A lysine on one helix of this archaeal nucleoside triphosphate pyrophosphatase offers a binder two kinds of chemistry: a charged tip for salt bridges and hydrogen bonds, and a greasy stalk to lean on. Here it faces a 78-residue helical minibinder. Every structure and every change in binding below is computed by a prediction model, with nothing measured at the bench.

Target: MKKIVLASKSNDRRELFEQSGLFFEVLKTNVSEKKYKEKILDPVLLVKELAKVKANIAKRELVMKKTDAIIIAADTIVELNGEIIGKAKNKKEAFQMLKKLRGKPHNLITGIAITDTNDPRMIVDYDLTTVEFLMLTDEELYDYINTNEWKGRAGSYSIFDRAGLFINKIIGSSSNVVGFPMHKLYEIFKNEFNINLFRMMRV

Starting binder: NNGMTGEEKEANRKDKILDAKLLTIIHSLAIIIIALYAIISDDSVDDDVKKKARELLAKAEAAHDAAQELYINSPPKR

Computed backbone of the complex, before any changes:
């Protein structure tokens, strides 16, 4: 059976793959993303390039270990009117980020890179999903921030928990909002690898 | 101001073309490096071939690092 490796440090992404029932292993990839974010201003180009970098790092390691696998890498950003909304360092930054996002739509943009240890090709794609927040008062934002769910998340929110209380609309992929656009995974495996992902998942 | 001058637009276009060429070099070197790791890791490959592959790998990794540095340190694009 073909091994699947998720090249990611994201707990949300790992949990999404686990909940899907997919049989996979995790390979954590370390990438200095700051320089890429300073260099590449186009959000789609940025997430595609970071996904490719992560995939290549994992591929080198797996080839050296003689491990035959399909490698899945991704990178996700939150974007509002051309501005990339990163991860807050503290509650003050989290408040400013959520204040920017409240009451309006923003974009979750995920770059995807999929490759095989035995194939020089790399399949690169992206997904854009729009999320709209309810208008929230400053007090409501502080109440959310005090849950600490903002920590470590682009845009300072997670759909799994209390942020679901103020997500008014999603246009696009619900799985992308969680951490990975699973419909893109399905299409790529089907079209490029002749693999039906339903056959690689537990029932 | 919503726009760049004609000189700024031409400079930005040249920078995008350079970035595309550098990314091509970087990604091509990544393919070469992975192939060299595959050769080095293959128990059926002669030790003399593996020795030369390790020498090539060192050069390819140095070239990849240099190309990456040149790409990352060039000006951002609009």
């Amino acid at each position: 059976m073909k091994k699947i490796v998720l090249a990611s440090k994201s707990n949300d992404r790992r949990e999404l793959f686990e909940q899907s029932g997919l049989f996979f292993e995790v390979l954590k990839t370390n990438v200095s993303e700051k320089k890429y974010k300073e260099k590449i201003l186009d959000p789609v180009l940025l997430v595609k390039e970071l996904a490719k970098v992560k995939a290549n790092i994992a591929k080198r390691e797996l080839v050296m270990k003689k491990t035959d696998a399909i490698i899945i890498a991704a990178d996700t950003i939150v974007e509002l009117n051309g501005e990339i909304i990163g991860k807050a360092k503290n509650k003050k930054e989290a408040f400013q980020m959520l204040k920017k996002l409240r009451g309006k739509p923003h974009n979750l943009i995920t770059g995807i890179a999929i490759t095989d240890t035995n194939d020089p090709r790399m399949i690169v794609d992206y997904d854009l999903t729009t999320v709209e927040f309810l208008m929230l008062t400053d007090e409501e934002l502080y109440d959310y921030i005090n849950t600490n769910e903002w920590k470590g998340r682009a845009g300072s929110y997670s759909i799994f928990d209390r942020a679901g209380l103020f997500i008014n609309k999603i246009i696009g992929s619900s799985s992308n909002v969680v951490g990975f656009p699973m419909h893109k995974l399905y299409e790529i495996f089907k079209n490029e690898f002749n693999i039906n992902l339903f056959r690689m998942m537990r029932v | 101001n919503n726009g760049m001058t004609g000189e700024e637009k031409e400079a930005n276009r040249k920078d995008k073309i350079l970035d595309a060429k550098l990314l091509t070099i970087i990604h091509s070197l990544a393919i070469i490096i992975i192939a060299l790791y595959a050769i080095i890791s293959d128990d059926s490959v002669d030790d003399d071939v593996k020795k030369k592959a390790r020498e090539l790998l060192a050069k390819a990794e140095a070239a990849h690092d240099a190309a990456q540095e040149l790409y990352i340190n060039s000006p951002p694009k609009r």

That lysine is target Lys39. It forms a salt bridge with Asp19 on the binder's first helix, while the end of the second helix and the tail gather around it. The first helix continues past target Glu49, Lys59, Arg60 and Met64 to Lys66. Each round alters the working design, the best so far.

## Round 1: Ser41

Ser41→Val, at the end of the binder's first helix, raises predicted affinity. Serine rests against target Lys66. Valine keeps that contact, reaches Met64 and adds a backbone hydrogen bond to Lys66. The extra nonpolar surface probably suits the methionine, although binder Ile33 loses touch with target Arg60. Val41 is carried forward.

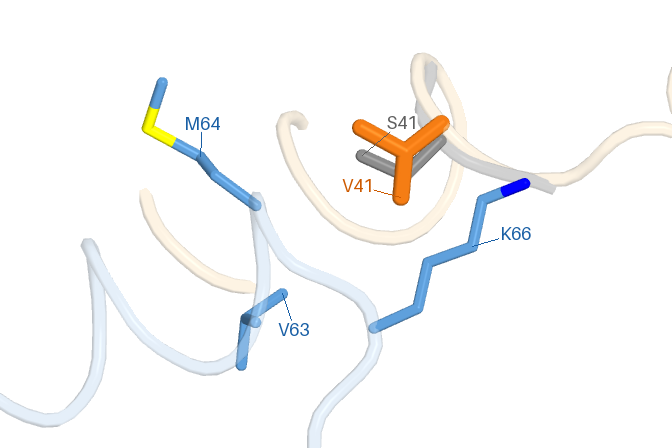
Ser41→Val, with the old side chain in gray, the new in orange, and target Val63, Met64 and Lys66 in blue. Dashes in these pictures mark polar contacts in a single prediction; only those that persist from model to model count as bonds in the text.

## Round 2: Asp19 and Pro76

With Asp19→Ser/Pro76→Gln, predicted affinity falls sharply. Asp19 pairs with target Lys39, which the tail's Pro76 only grazes. The variant cannot be placed reliably, so its contacts are unknown. Losing the charge is a plausible cause, but the substitutions cannot be separated.

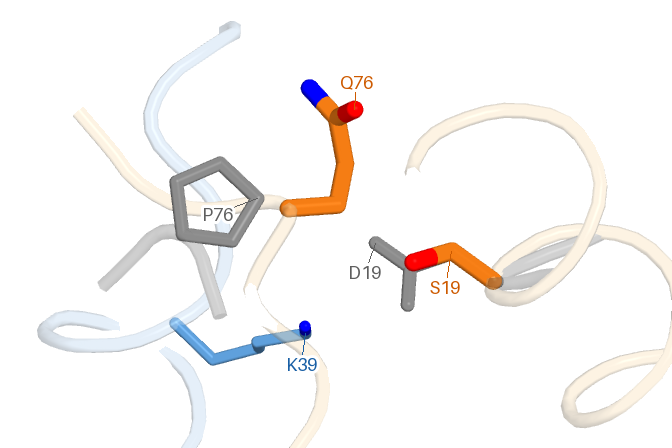
Asp19→Ser/Pro76→Gln near target Lys39, with the variant overlaid on the earlier pose.

## Round 3: Lys77

Predicted affinity falls with Lys77→Tyr in the binder's tail. The lysine brushes target Leu41, whereas tyrosine settles against Leu45. A ring on a leucine looks reasonable, and the contacts do not explain the drop.

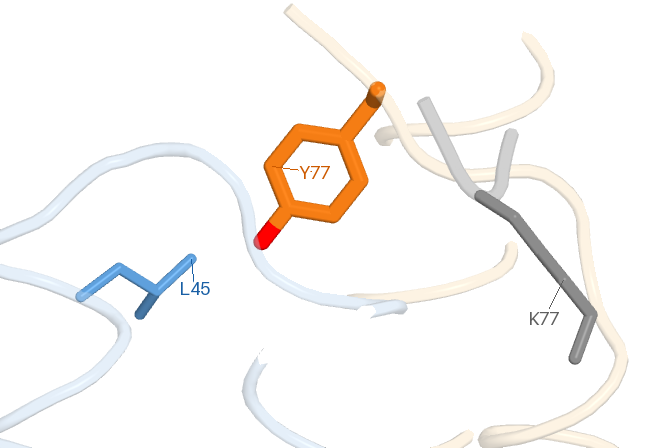
Lys77→Tyr beside target Leu45, with the old binder overlaid on the new pose.

## Round 4: Val41 and Lys77

Val41→Ile/Lys77→Phe lowers predicted affinity. Isoleucine reproduces valine's contacts with target Met64 and Lys66, and phenylalanine skims Leu41 just as lysine does. The added hydrophobic bulk finds no new partner, and either substitution could be responsible.

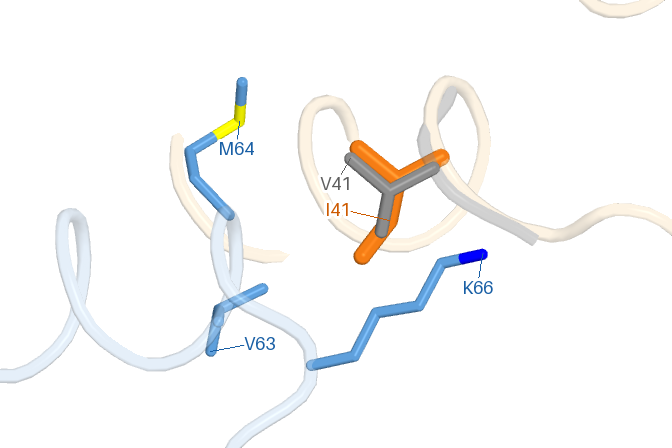
Val41→Ile among target Val63, Met64 and Lys66.

## Round 5: Asp19

Asp19→Asn sends predicted affinity down steeply. Where aspartate bridges to target Lys39, the variant has no dependable placement. Asparagine is nearly the same size but neutral, so this lone substitution points to the negative charge as what matters.

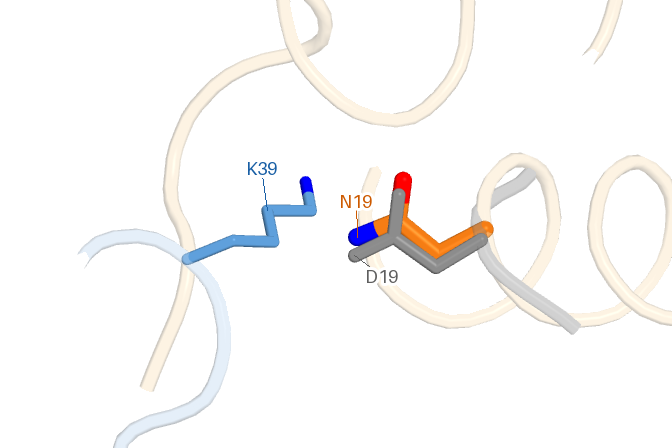
Asp19→Asn by target Lys39, with the variant laid onto the earlier pose.

## Round 6: Ala30 and Tyr37

Predicted affinity rises with Ala30→Asp/Tyr37→Met, both on the first helix. Alanine hardly reaches target Asn56, while aspartate nestles against it, hydrogen-bonds to it and forms a salt bridge with Arg60. Methionine retains tyrosine's packing against target Arg60 and Met64, and binder Ile33 regains Arg60. The new polar contacts offer an explanation, though neither substitution is tested alone. Both join Val41 in the working design.

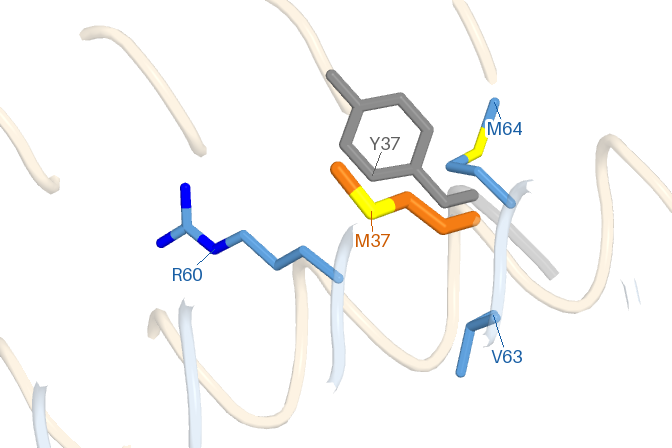
Tyr37→Met with target Arg60, Val63 and Met64.

## Round 7: Asp15 and Lys77

Asp15→Gln/Lys77→Ala lifts predicted affinity. On the first helix, Asp15 has no consistent partner, and glutamine just reaches target Lys39. In this working design, Lys77 sits near the like charge of Lys39, while alanine only brushes it and Leu41. Relief of that repulsion may contribute. Binder Asn73 also gains a hydrogen bond to target Lys35, and binder Tyr71 loses its backbone bond to Lys39. Both substitutions are kept.

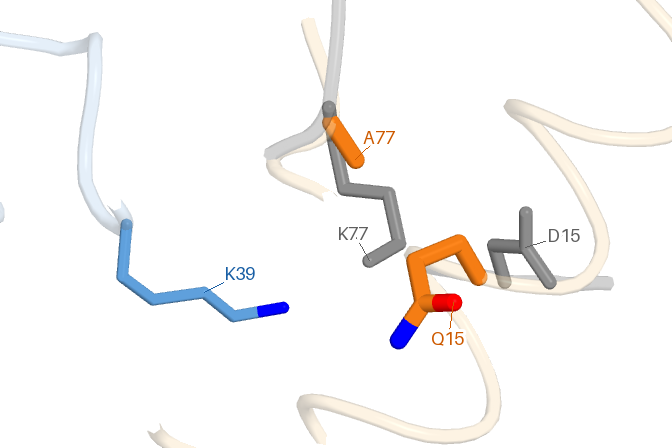
Asp15→Gln/Lys77→Ala around target Lys39.

## Round 8: Ile33 and Ile72

After Ile33→Tyr/Ile72→Phe, one on each helix, predicted affinity holds about level. The rings inherit the isoleucines' target partners: Arg60 for position 33, and Lys35, Tyr36 and Lys39 for position 72. Elsewhere in the binder, His27 gains packing and Tyr71 recovers its backbone bond, but Gln68 and Asn73 lose their hydrogen bonds. These changes may cancel out, and the isoleucines stay.

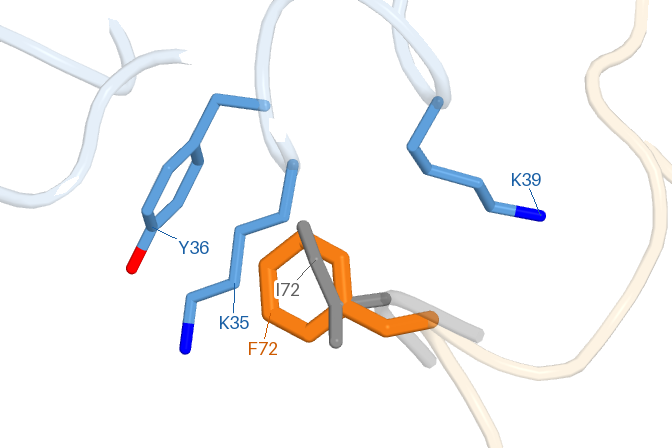
Ile72→Phe against target Lys35, Tyr36 and Lys39.

## Round 9: Asp19 and Ile34

Asp19→Gln/Ile34→Trp brings a large fall in predicted affinity. Glutamine reduces the salt bridge with target Lys39 to a faint touch, and binder Ile72 and Ser74 lose that lysine too. Midway along the first helix, Ile34 lies against target Lys59 and Arg60. Tryptophan keeps Lys59 but leaves Arg60 for the stretch from Thr117 to Pro120. Its new contacts apparently cannot repay the losses.

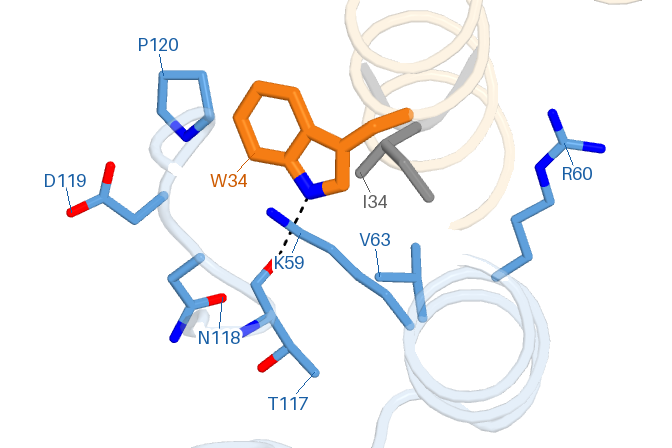
Ile34→Trp with target Lys59, Arg60, Val63 and Thr117 through Pro120.

## Round 10: Ser74

Predicted affinity drops with Ser74→Arg in the tail. Serine hydrogen-bonds to target Lys39. Arginine makes a backbone hydrogen bond there but brings its positive charge close, which probably repels the lysine. The bond between binder Asn73 and target Lys35 also disappears.

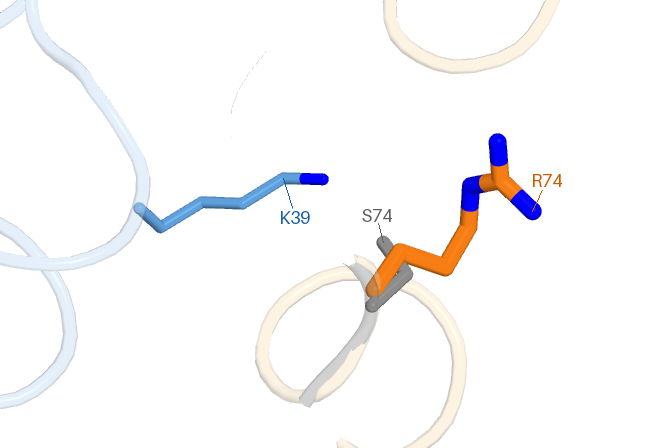
Ser74→Arg next to target Lys39.

## Round 11: Ile34 and Asp43

With Ile34→Arg/Asp43→Glu, predicted affinity plunges. Arginine gives up isoleucine's contact with target Arg60, reaches Pro120 and Arg121, and sets a like charge beside Lys59. In the binder's connecting loop, Asp43 has a salt bridge to target Lys66, but the longer glutamate finds no lasting partner. The binder shifts, breaking the links from its His27 and Asp30 to target Glu49 and Arg60. Either substitution could drive the disruption.

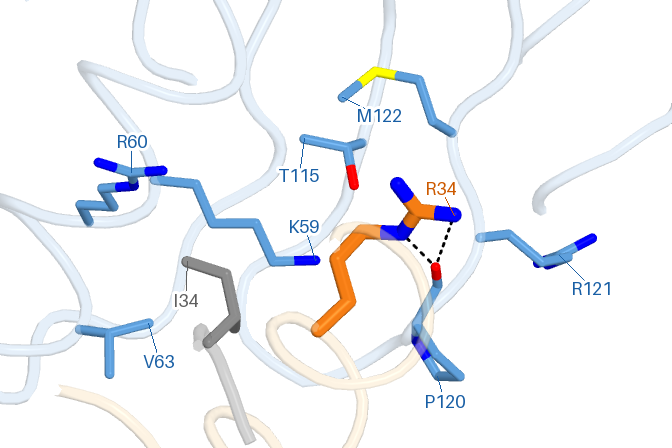
Ile34→Arg amid target residues including Lys59, Arg60, Pro120 and Arg121.

## Round 12: Asp19 and Asp30

Asp19→His/Asp30→Arg cuts predicted affinity severely. It removes the acids that pair with target Lys39 and Arg60, and puts a positive charge at the position facing Arg60. An electrostatic mismatch seems likely, though no trustworthy arrangement emerges to confirm it.

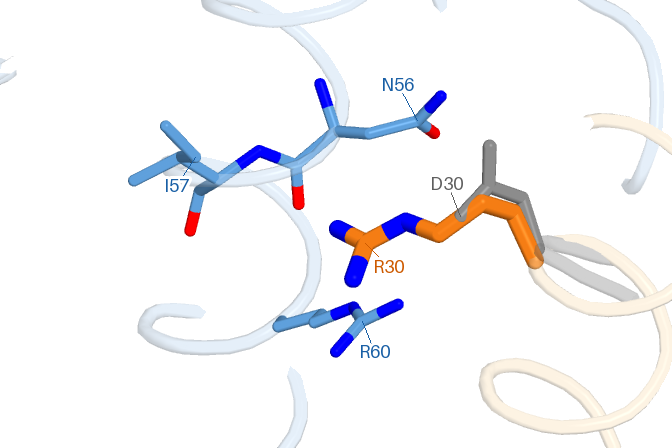
Asp30→Arg near target Asn56, Ile57 and Arg60, with the variant superimposed on the earlier pose.

## Round 13: Ile31

Ile31→Trp, on the first helix, makes predicted affinity fall. Isoleucine scarcely meets target Pro120, while tryptophan hydrogen-bonds to its backbone. The ring may be awkward to accommodate, but the contacts show no clear cause.

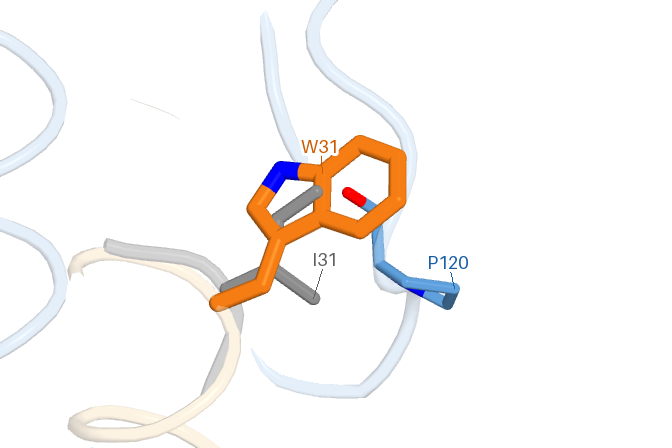
Ile31→Trp beside target Pro120.

## Round 14: Ile34 and Met37

Predicted affinity falls a long way with Ile34→Asp/Met37→Thr. Aspartate still touches target Lys59 and trades packing against Arg60 for a salt bridge. Threonine keeps Met64 but exchanges Arg60 for Val63. Together they strip nonpolar cover from Arg60, which may be worth more than another charge pair.

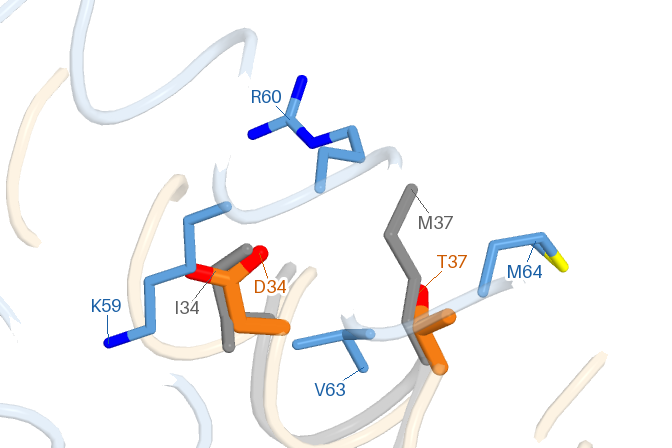
Ile34→Asp/Met37→Thr facing target Lys59, Arg60, Val63 and Met64.

## Round 15: Asp30 and Arg78

Asp30→Phe/Arg78→Ile reduces predicted affinity. Phenylalanine lies across target Asn56, Lys59 and Arg60 without aspartate's hydrogen bond or salt bridge. At the tail's tip, isoleucine meets target Leu41 as arginine does. Binder Glu61 picks up a salt bridge to Arg60, but binder His27 and Ile33 lose their links to Glu49 and Arg60. Position 30 is the likelier cause, though it is not isolated.

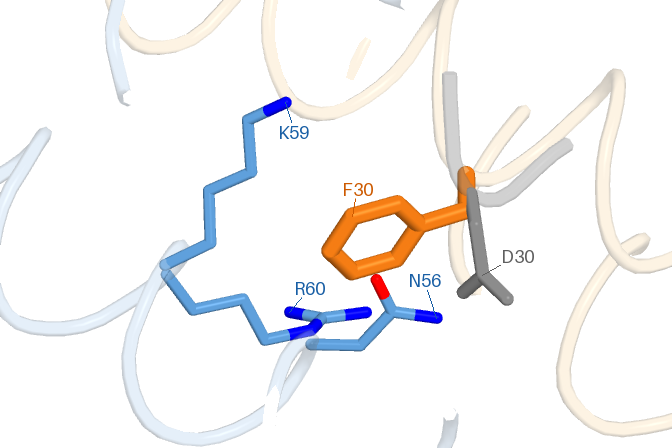
Asp30→Phe with target Asn56, Lys59 and Arg60.

## What this target wants

The best design is the one from round 7, carrying Asp15→Gln/Ala30→Asp/Tyr37→Met/Ser41→Val/Lys77→Ala. Its predicted affinity is far above that of the start, and its interface is modelled with confidence.

Final binder: NNGMTGEEKEANRKQKILDAKLLTIIHSLDIIIIALMAIIVDDSVDDDVKKKARELLAKAEAAHDAAQELYINSPPAR

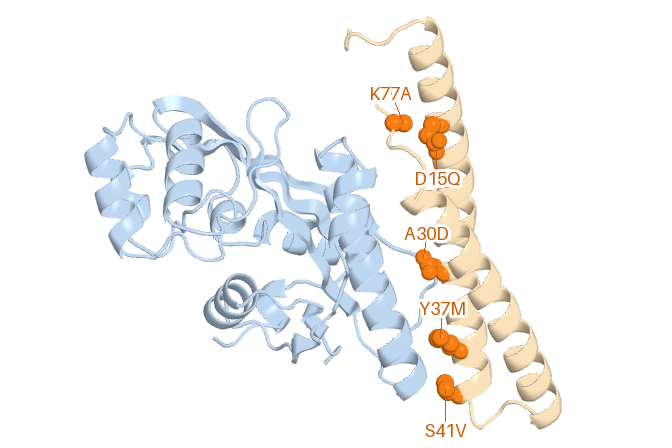
The final complex, with the target in pale blue, the binder in pale orange and side chains that differ from the start as orange spheres.

The predictions favor well-placed acids against this positively charged surface. The clearest case is binder Asp19 opposite target Lys39, since every variant lacking it fares far worse. Binder Asp30 serves target Asn56 and Arg60, and Asp43 serves Lys66, though the evidence for both comes from paired substitutions.

Between those acids, the predictions favor moderately sized nonpolar side chains: binder Ile33, Ile34, Met37 and Val41 cover target Met64 and the stalks of Lys59, Arg60 and Lys66. Binder Tyr71 and Ile72 do the same around Lys39, and aromatic rings at 33 and 72 are tolerated together. Hydrogen bonds from binder His27, Gln68 and Asn73 complete the interface, with small neutral residues preferred at 74 and 77.

The predictions disfavor neutralizing Asp19, placing positive charge beside the target's lysines and arginines, and adding bulky rings at binder positions 31 or 77. Every replacement of Ile34 also fares badly, though always alongside another substitution.